# Shaping an antibody against ABC-three component system middle component 6

An arginine on one of the target's helices meets the antibody's light chain through hydrogen bonds, a salt bridge and side-chain packing at once. It belongs to ABC-three component system middle component 6 from Clostridium, and the sequence used here may be a single domain of that protein.

The target sequence: MILPSKHVKLSESLIGLGAFIIELLNNEPMSLEDSWERFNKEYIDTEIIRKKHNIDTYIDAIMLLYMVGAIEINDKEELICI

The starting antibody Fv: VH: EVQLQESGPSLVKPSQTLSLTCSVTGDSVSSNGWSWIRKFPGNKLEYMGYISYLGYAYYHPSLKSRISITRDTSKNQYYLQLNSVTTEDTATYYCARKKGEYWGQGTSVTVSS VL: DIVLTQSPATLSVTPGDSVSLSCRASQSVKHYLHWYQQKSHESPRLLIKYANQLESGIPSRFSGSGSGTDFTLSINSVETEDFGMYFCQQTDDKPYTFGGGTKLEIK

Modelled complex:
């Protein structure tokens, strides 16, 4: 589900997941793999986001952010916020 | 230019609640994460917690039972509330953008009878 | 909690000297180590982020190095405005923690 619904929390939707990813990348550029590690440390391990997302869902959120122009990939293959 | 300014009481009695306000200019409170950090006598810094641009808060585990960090985007302010203070909460309190990118002036708070 | 140990506690130097300040972490913090300066009666100022990235507006005489557990802040040719406290901070794991500080003072 891309958008939150009445029974789906923002933190559990792809749009909500994308918002957390933007927060991470706003601090520094990082590779996809590093961003996944930081996401888990910042949000999952701390229980800010209680639903464990798998890497496939995370990649879907990255792709969504890329398609809407919220992030790009630099010459070092790092994700960056636009 | 981003500026942060702390305000609130300089003296609080033990067992009372410490309430501080951070006023932000040059940036929108809803566009970033914002922290509270305190410096004890003796130059020890403690990261107290933050409120994210999404509005969720993180708190230092030792403070979690008595701390609250909130924001009011219409006033462009965010807040610290620390309940049940003791003399050990005497410190200079700073607001900061992100995890310490820009800091306010700091406000000295003494907890004393 | 990750403990950051700064050494020396106090460093007395003459303007023009070059100095190095140490920050050691109790476990790897990768590159998530930042340096702050706090002068008397001022708020902290970010100098170096992510171990070695100079913050905009900070003089180039400041530089950072290291990764993992051992980090160094270097000041090439200390100026009179550089005297004060220096703190390191890690943001790899919560709770985020600061070092105890190094006081840079005039000899």
């Amino acid at each position: 589900m891309i958008l939150p619904s009445k029974h789906v929390k923002l933190s559990e939707s792809l749009i909500g997941l994308g918002a957390f990813i933007i927060e991470l990348l706003n601090n520094e550029p990082m590779s996809l793999e590093d961003s996944w590690e930081r996401f888990n440390k910042e949000y999952i391990d701390t229980e800010i986001i209680r639903k464990k997302h798998n890497i496939d869902t995370y990649i879907d959120a990255i792709m969504l952010l890329y398609m809407v122009g919220a992030i790009e990939i630099n010459d070092k293959e790092e994700l960056i916020c636009i | 230019e981003v500026q942060l300014q702390e305000s609130g009481p300089s003296l609080v009695k033990p067992s009372q609640t410490l309430s501080l306000t951070c006023s932000v200019t040059g940036d929108s409170v809803s566009s970033n994460g914002w922290s509270w950090i305190r410096k004890f006598p003796g130059n020890k810094l403690e990261y107290m917690g933050y409120i994210s641009y999404l509005g969720y808060a993180y708190y230092h585990p030792s403070l979690k039972s008595r701390i609250s960090i909130t924001r009011d985007t219409s006033k462009n302010q965010y807040y610290l509330q620390l309940n049940s203070v003791t003399t050990e909460d005497t410190a200079t309190y700073y607001c900061a953008r992100k995890k310490g990118e820009y800091w306010g002036q700091g406000t000295s708070v003494t907890v004393s009878s | 909690d990750i403990v950051l140990t700064q050494s020396p506690a106090t460093l007395s130097v003459t303007p023009g000297d070059s100095v190095s300040l140490s920050c050691r972490a109790s476990q790897s913090v990768k590159h998530y180590l930042h340096w702050y300066q706090q002068k008397s009666h001022e708020s902290p100022r970010l100098l170096i982020k992510y171990a070695n990235q100079l913050e905009s507006g900070i003089p180039s005489r400041f530089s950072g190095s290291g990764s993992g557990t051992d980090f160094t802040l270097s000041i090439n040719s200390v100026e009179t405005e550089d005297f004060g406290m220096y703190f390191c901070q890690q943001t790899d794991d919560k709770p985020y923690t600061f070092g105890g500080g190094t006081k840079l003072e005039i000899k």

All structures and rankings here are predictions of interface quality, untested by experiment. Numbering runs sequentially along each chain, and antibody residues are marked heavy or light. Each round mutates the template, meaning the best design so far.

At the start, heavy CDR-H2 lies against target A19, F20, E23, Y43 and I48. Light CDR-L1 and CDR-L2 meet around target E28, while CDR-L3 faces target R38, K41 and E42.

## CDR-L2 and the CDR-H2 face

What does light Y50I do in CDR-L2? It ranks worse. The tyrosine hydrogen-bonds to the backbone of target N27 and rests against E28, whereas the isoleucine variant cannot be placed reliably. A short, branched side chain may be a poor substitute for a flat ring here.

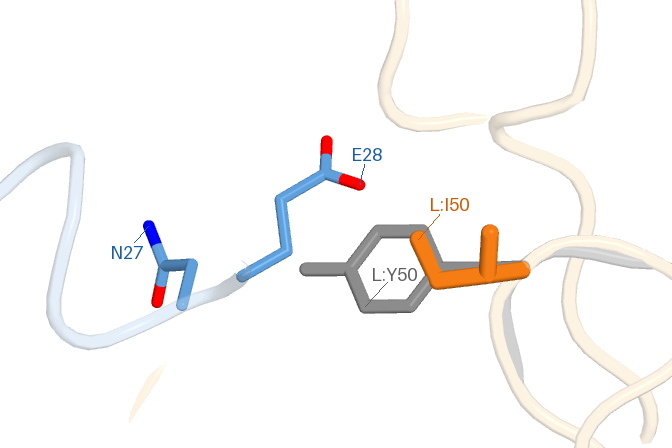
Light Y50I is overlaid on the template's pose near target N27 and E28, with the old side chain gray, the new one orange and target residues blue. Here and below, any dashes link polar atoms that lie close in one sampled model; the text counts only contacts that most of the models share.

How do heavy S52A, heavy Y56L and light Y32D fare together? They score far below the template. Heavy S52 only grazes target E23, but heavy Y56 hydrogen-bonds to it and covers F20, Y43 and I48, while light Y32 bridges target E28 and R38. Both rings disappear and the pose becomes uncertain, so no single mutation can be blamed.

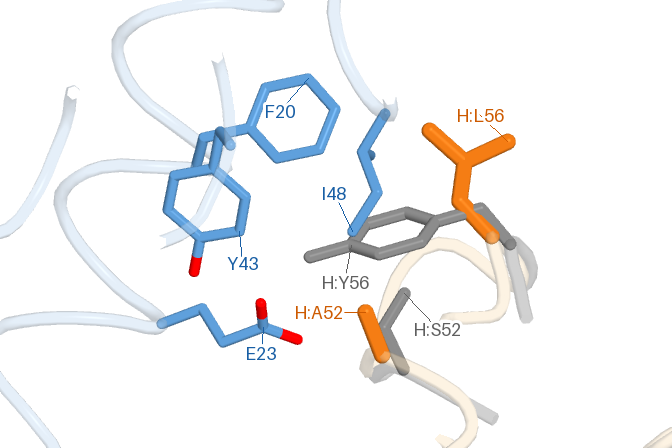
Heavy Y56L and S52A are shown with target F20, E23, Y43 and I48.

And heavy Y50W and Y56M with light D92L? The modelled interface deteriorates sharply. Tryptophan adds bulk where heavy Y50 skims target E42 and I48, methionine removes the ring and hydroxyl of heavy Y56, and leucine cannot form the salt bridges of light D92 to target R38 and K41. No dependable pose emerges to separate these effects.

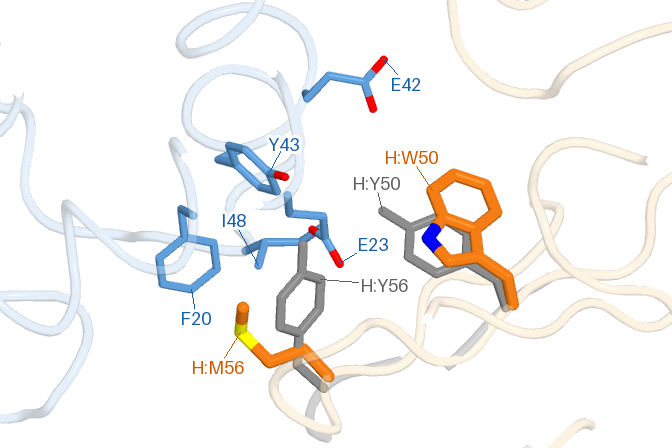
Heavy Y56M and Y50W are overlaid on the template's pose beside target F20, E23, E42, Y43 and I48.

## CDR-L3 and the neighbouring heavy loops

What follows from light D93N in CDR-L3? Predicted affinity is much higher, and this variant becomes the template. The salt bridge to target K41 turns into a neutral hydrogen bond. Elsewhere, heavy L54 and Y56 settle against target E23 and heavy K99 bonds to the backbone of N26, although heavy Y56 leaves target Y43. The local exchange hardly explains so large a gain, which may come from a better seating of the whole antibody.

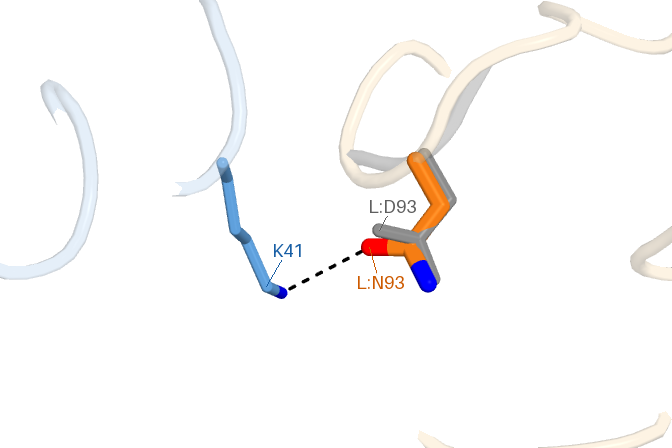
Light D93N is shown beside target K41.

What about heavy S52W with light Y32I and Y96R? This variant ranks far worse, with no trustworthy pose. In the template, heavy S52 hydrogen-bonds to target E23, light Y32 to target E28, and light Y96 to target E42. All these hydroxyls go at once. Arginine could in principle pair with E42, but nothing here shows that it does.

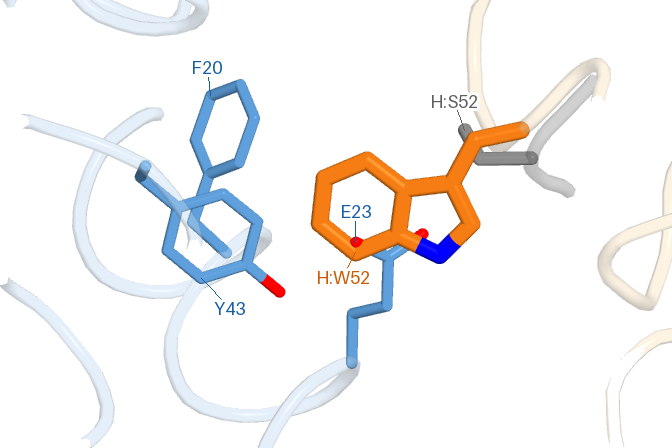
Heavy S52W is overlaid on the template's pose among target F20, E23 and Y43.

Does heavy Y50Q, in CDR-H2, make a difference? It is predicted to be deleterious. The tyrosine only brushes target I48, and glutamine keeps no consistent contact. Heavy Y53 gains a backbone bond to target E23 and heavy Y58 reaches T46, but heavy S52 and Y56 lose their hydrogen bonds to E23, and heavy L54 its packing there. The ring probably helps position its neighbours.

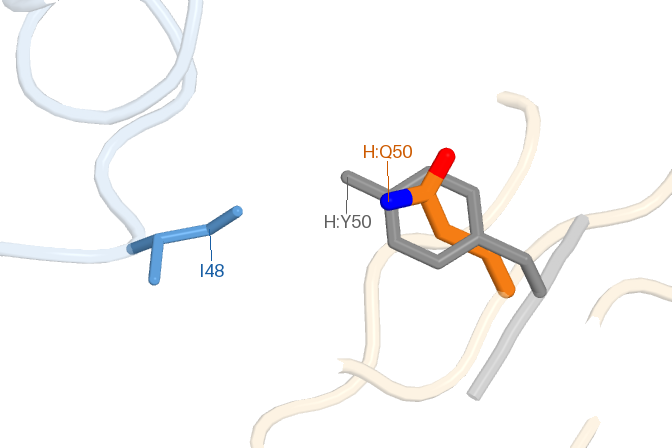
Heavy Y50Q is shown near target I48.

How does heavy L54V, in the same loop, compare? It scores below the template. Valine still touches target A19 and F20 but no longer reaches E23, and a new backbone bond from heavy Y53 to E23 does not compensate. Leucine's extra length seems to suit this greasy helix surface.

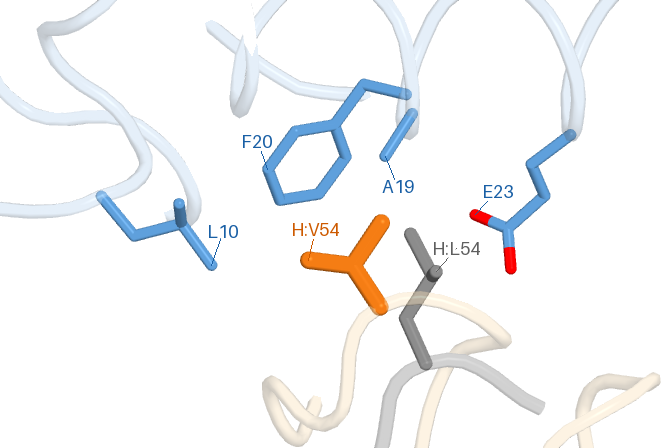
Heavy L54V is shown with target L10, A19, F20 and E23.

What happens with heavy Y56W, heavy K99V and light N93I? Predicted affinity is much lower. The tryptophan touches target E23, Y43 and I48 but gives up F20 and the hydrogen bond to E23. Valine loses the contacts of heavy K99 with target N26 and N27, though heavy K98 takes over the N26 backbone bond. Isoleucine drops the bond to target K41. Any of these losses could contribute.

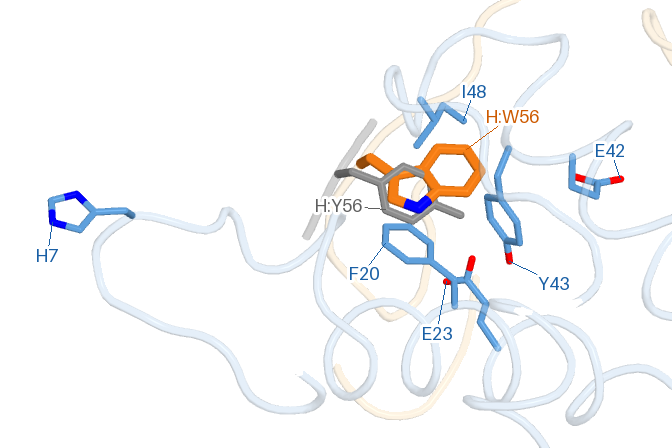
Heavy Y56W is shown among target H7, F20, E23, E42, Y43 and I48.

## The target's N27–E28 region and the adjoining helix

Where do heavy Y58F, heavy K99R and light Y50D lead? The design ranks far worse and its placement is unresolved. Heavy Y58 has little contact to lose, while arginine keeps the charge of heavy K99 but changes its shape near target N26 and N27. Aspartate replaces the light Y50 ring with an acid near target E28, a plausible but unisolated source of repulsion.

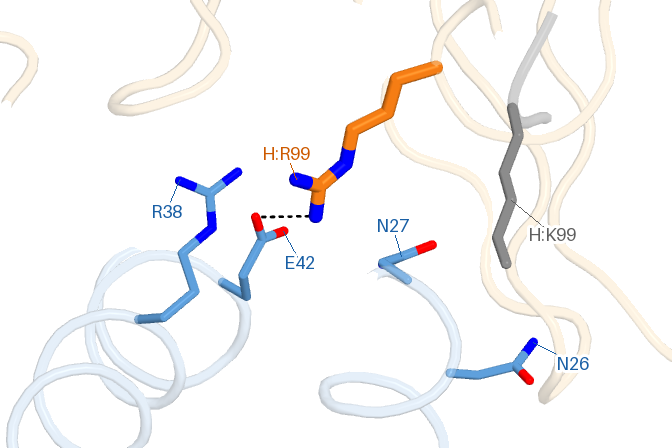
Heavy K99R is shown with target N26, N27, R38 and E42.

How does the antibody respond to heavy L54F with light Y32L and Y50V? The modelled interface deteriorates greatly, leaving no reliable arrangement. Phenylalanine enlarges the residue facing target A19, F20 and E23, while both light-chain rings against target E28 become aliphatic. Hydrophobicity alone appears insufficient, though the mutations cannot be judged separately.

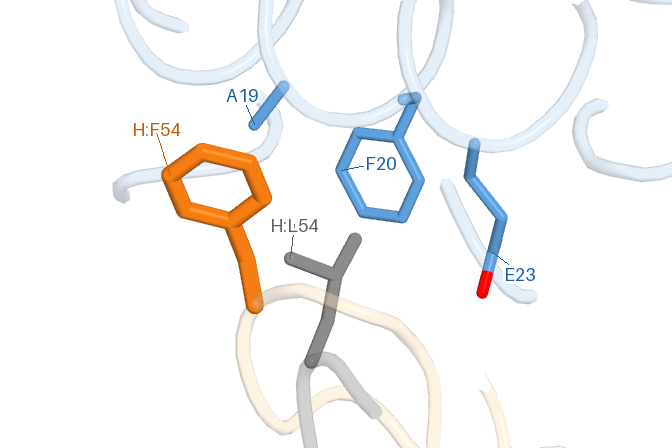
Heavy L54F is shown beside target A19, F20 and E23.

What does light Y32D, in CDR-L1, do by itself? It is predicted to be strongly deleterious. The tyrosine lies against target E28 and R38 and hydrogen-bonds to E28, while the aspartate variant has no credible pose. An acid might attract R38, but it also faces E28 and offers neither a ring nor a hydrogen-bond donor. This mutation alone is enough to upset the model.

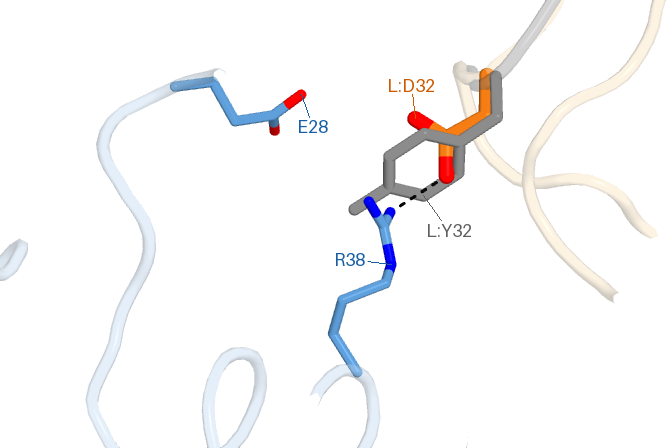
Light Y32D is shown with target E28 and R38.

What if light Y32W comes with heavy Y53L and L54I? The result scores far below the template, and the pose is uncertain. Tryptophan stays aromatic but changes the size and donor position between target E28 and R38. Leucine removes the heavy Y53 ring from target E23, and isoleucine moves the branch point beside A19 and F20. Which change matters most remains open.

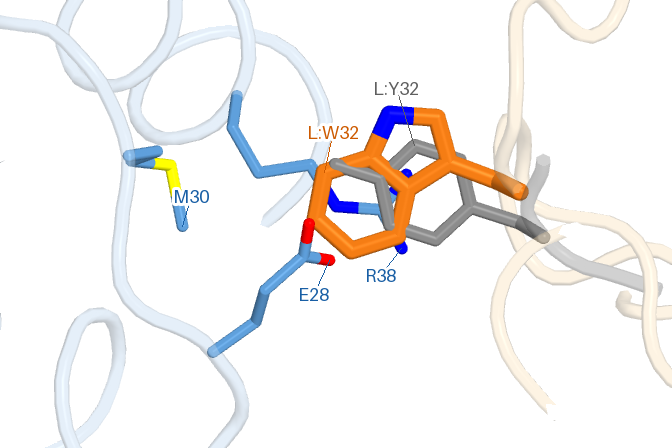
Light Y32W is shown near target E28, M30 and R38.

## Around target E23 and the R38–K41 helix

What does heavy S52R bring to CDR-H2? Predicted affinity falls a long way. Serine hydrogen-bonds to target E23, and although arginine has the complementary charge, the variant cannot be confidently positioned. The likely problem is space, which would also fit the earlier result involving tryptophan here.

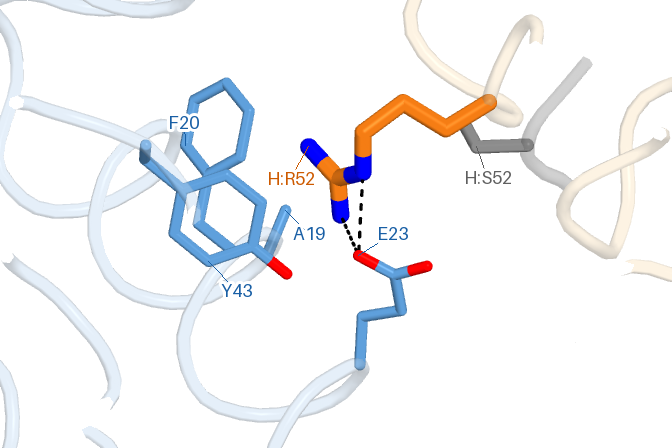
Heavy S52R is shown among target A19, F20, E23 and Y43.

How about heavy S52A and Y53F with light K30R? Together they rank worse. Alanine loses the hydrogen bond to target E23, and phenylalanine keeps its packing there but loses the bond to the E23 backbone. Arginine behaves like light K30, pairing with target E37 while sitting near the like charges of R38 and K41. The missing hydrogen bonds are a possible cause.

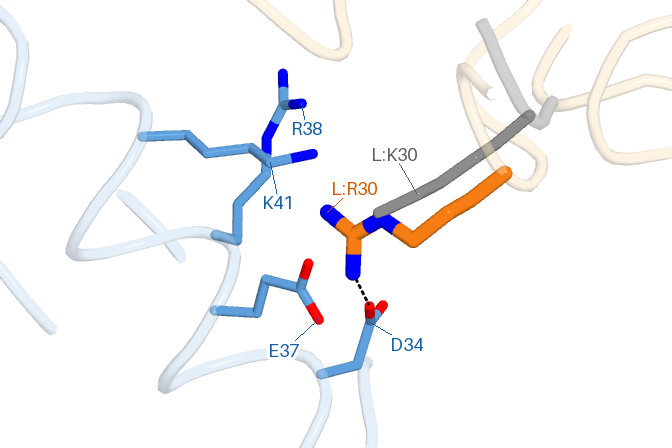
Light K30R is shown with target D34, E37, R38 and K41.

And heavy Y53F with heavy Y58W and light K94A? This combination ranks better and becomes the template. Phenylalanine again rests on target E23 without the backbone bond, so that loss can be tolerated. Tryptophan covers target T46 and I48, where heavy Y58 only skimmed I48. Alanine gives up the salt bridge and backbone bond of light K94 to target E42, and just grazes T46. The broader ring may outweigh these losses, but its effect is not isolated.

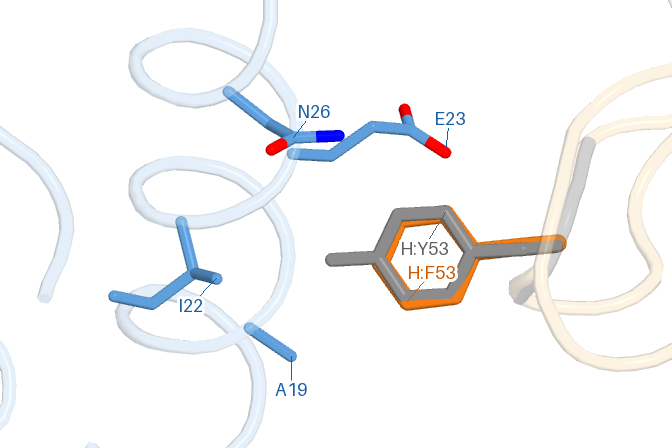
Heavy Y53F is shown beside target A19, I22, E23 and N26.

What comes of heavy F53S with light Y50F and D92N? The modelled interface improves, and these mutations are carried forward. Serine trades packing for side-chain and backbone hydrogen bonds with target E23. Phenylalanine loses the bond to the target N27 backbone but lies against N27 and E28, suggesting that the ring matters more than the hydroxyl. Asparagine keeps the backbone bond to target R38 and turns the salt bridges with R38 and K41 into hydrogen bonds. Light K30 also no longer sits close to target K41. The credit belongs to the set.

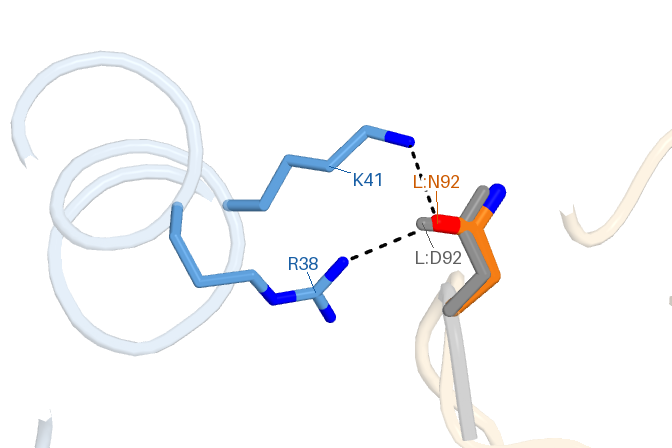
Light D92N is shown with target R38 and K41.

What is the effect of heavy A57M with light H31S and Y32E? They score far below the template. Methionine, like alanine, hardly reaches target I48, and serine loses the bond of light H31 to target E28. Glutamate forms a salt bridge with target R38 but abandons E28, and light N92 loses a hydrogen bond to R38. New bonds from heavy S52 and L54 to target E23 do not make up for this, so the lost grip on E28 is a reasonable suspect.

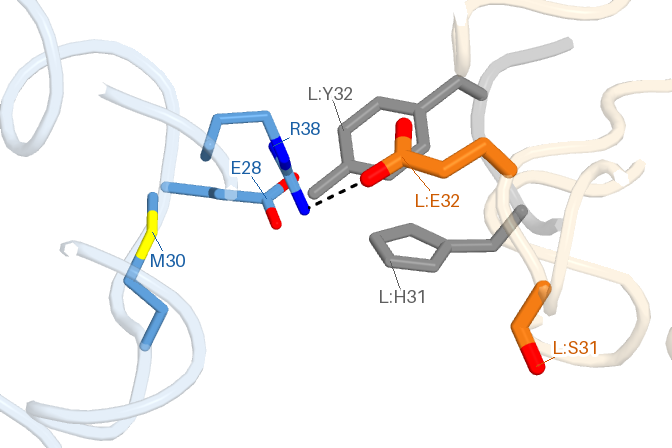
Light Y32E and H31S are shown with target E28, M30 and R38.

## The whole interface

The best design comes from round 16 and carries heavy Y53S and Y58W with light Y50F, D92N, D93N and K94A. It ranks far better than the start, and its interface is predicted with confidence.

Its sequence: VH: EVQLQESGPSLVKPSQTLSLTCSVTGDSVSSNGWSWIRKFPGNKLEYMGYISSLGYAWYHPSLKSRISITRDTSKNQYYLQLNSVTTEDTATYYCARKKGEYWGQGTSVTVSS VL: DIVLTQSPATLSVTPGDSVSLSCRASQSVKHYLHWYQQKSHESPRLLIKFANQLESGIPSRFSGSGSGTDFTLSINSVETEDFGMYFCQQTNNAPYTFGGGTKLEIK

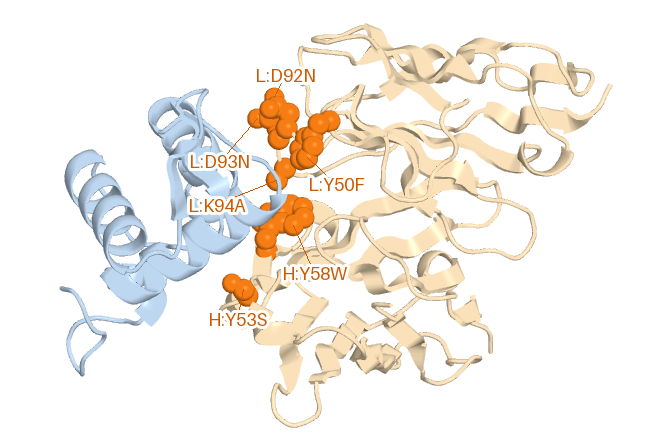
The final complex has the target in pale blue, the antibody in pale orange and the side chains that differ from the start as orange spheres.

Around target E23, the predictions favor hydroxyl donors, supplied in the final model by heavy Y50 and S53, with a small residue at heavy 52. The nearby hydrophobic surface suits heavy L54 against target G16, A19 and F20, heavy Y56 against S11 and F20, and a broad ring such as heavy W58 over T46 and I48. Heavy N32 and K98 bond to target N26, while heavy K99 pairs with target E42.

On the light chain, the predictions favor Y32 between target E28 and R38, a donor such as H31 toward E28, and an aromatic ring at position 50. Light K30 pairs with target E37, and the backbones of light T91 and N92 hold target R38. Near target R38 and K41, neutral amides at light 92 and 93 do well, with the clearest evidence at 93.

The predictions argue against bulk at heavy 52, a shorter side chain at heavy 54, and removing the ring at heavy 50, light 32 or light 50. They also discourage adding a charge merely because an opposite one is nearby, since this site appears to reward fit and well-placed hydrogen bonds more than extra salt bridges.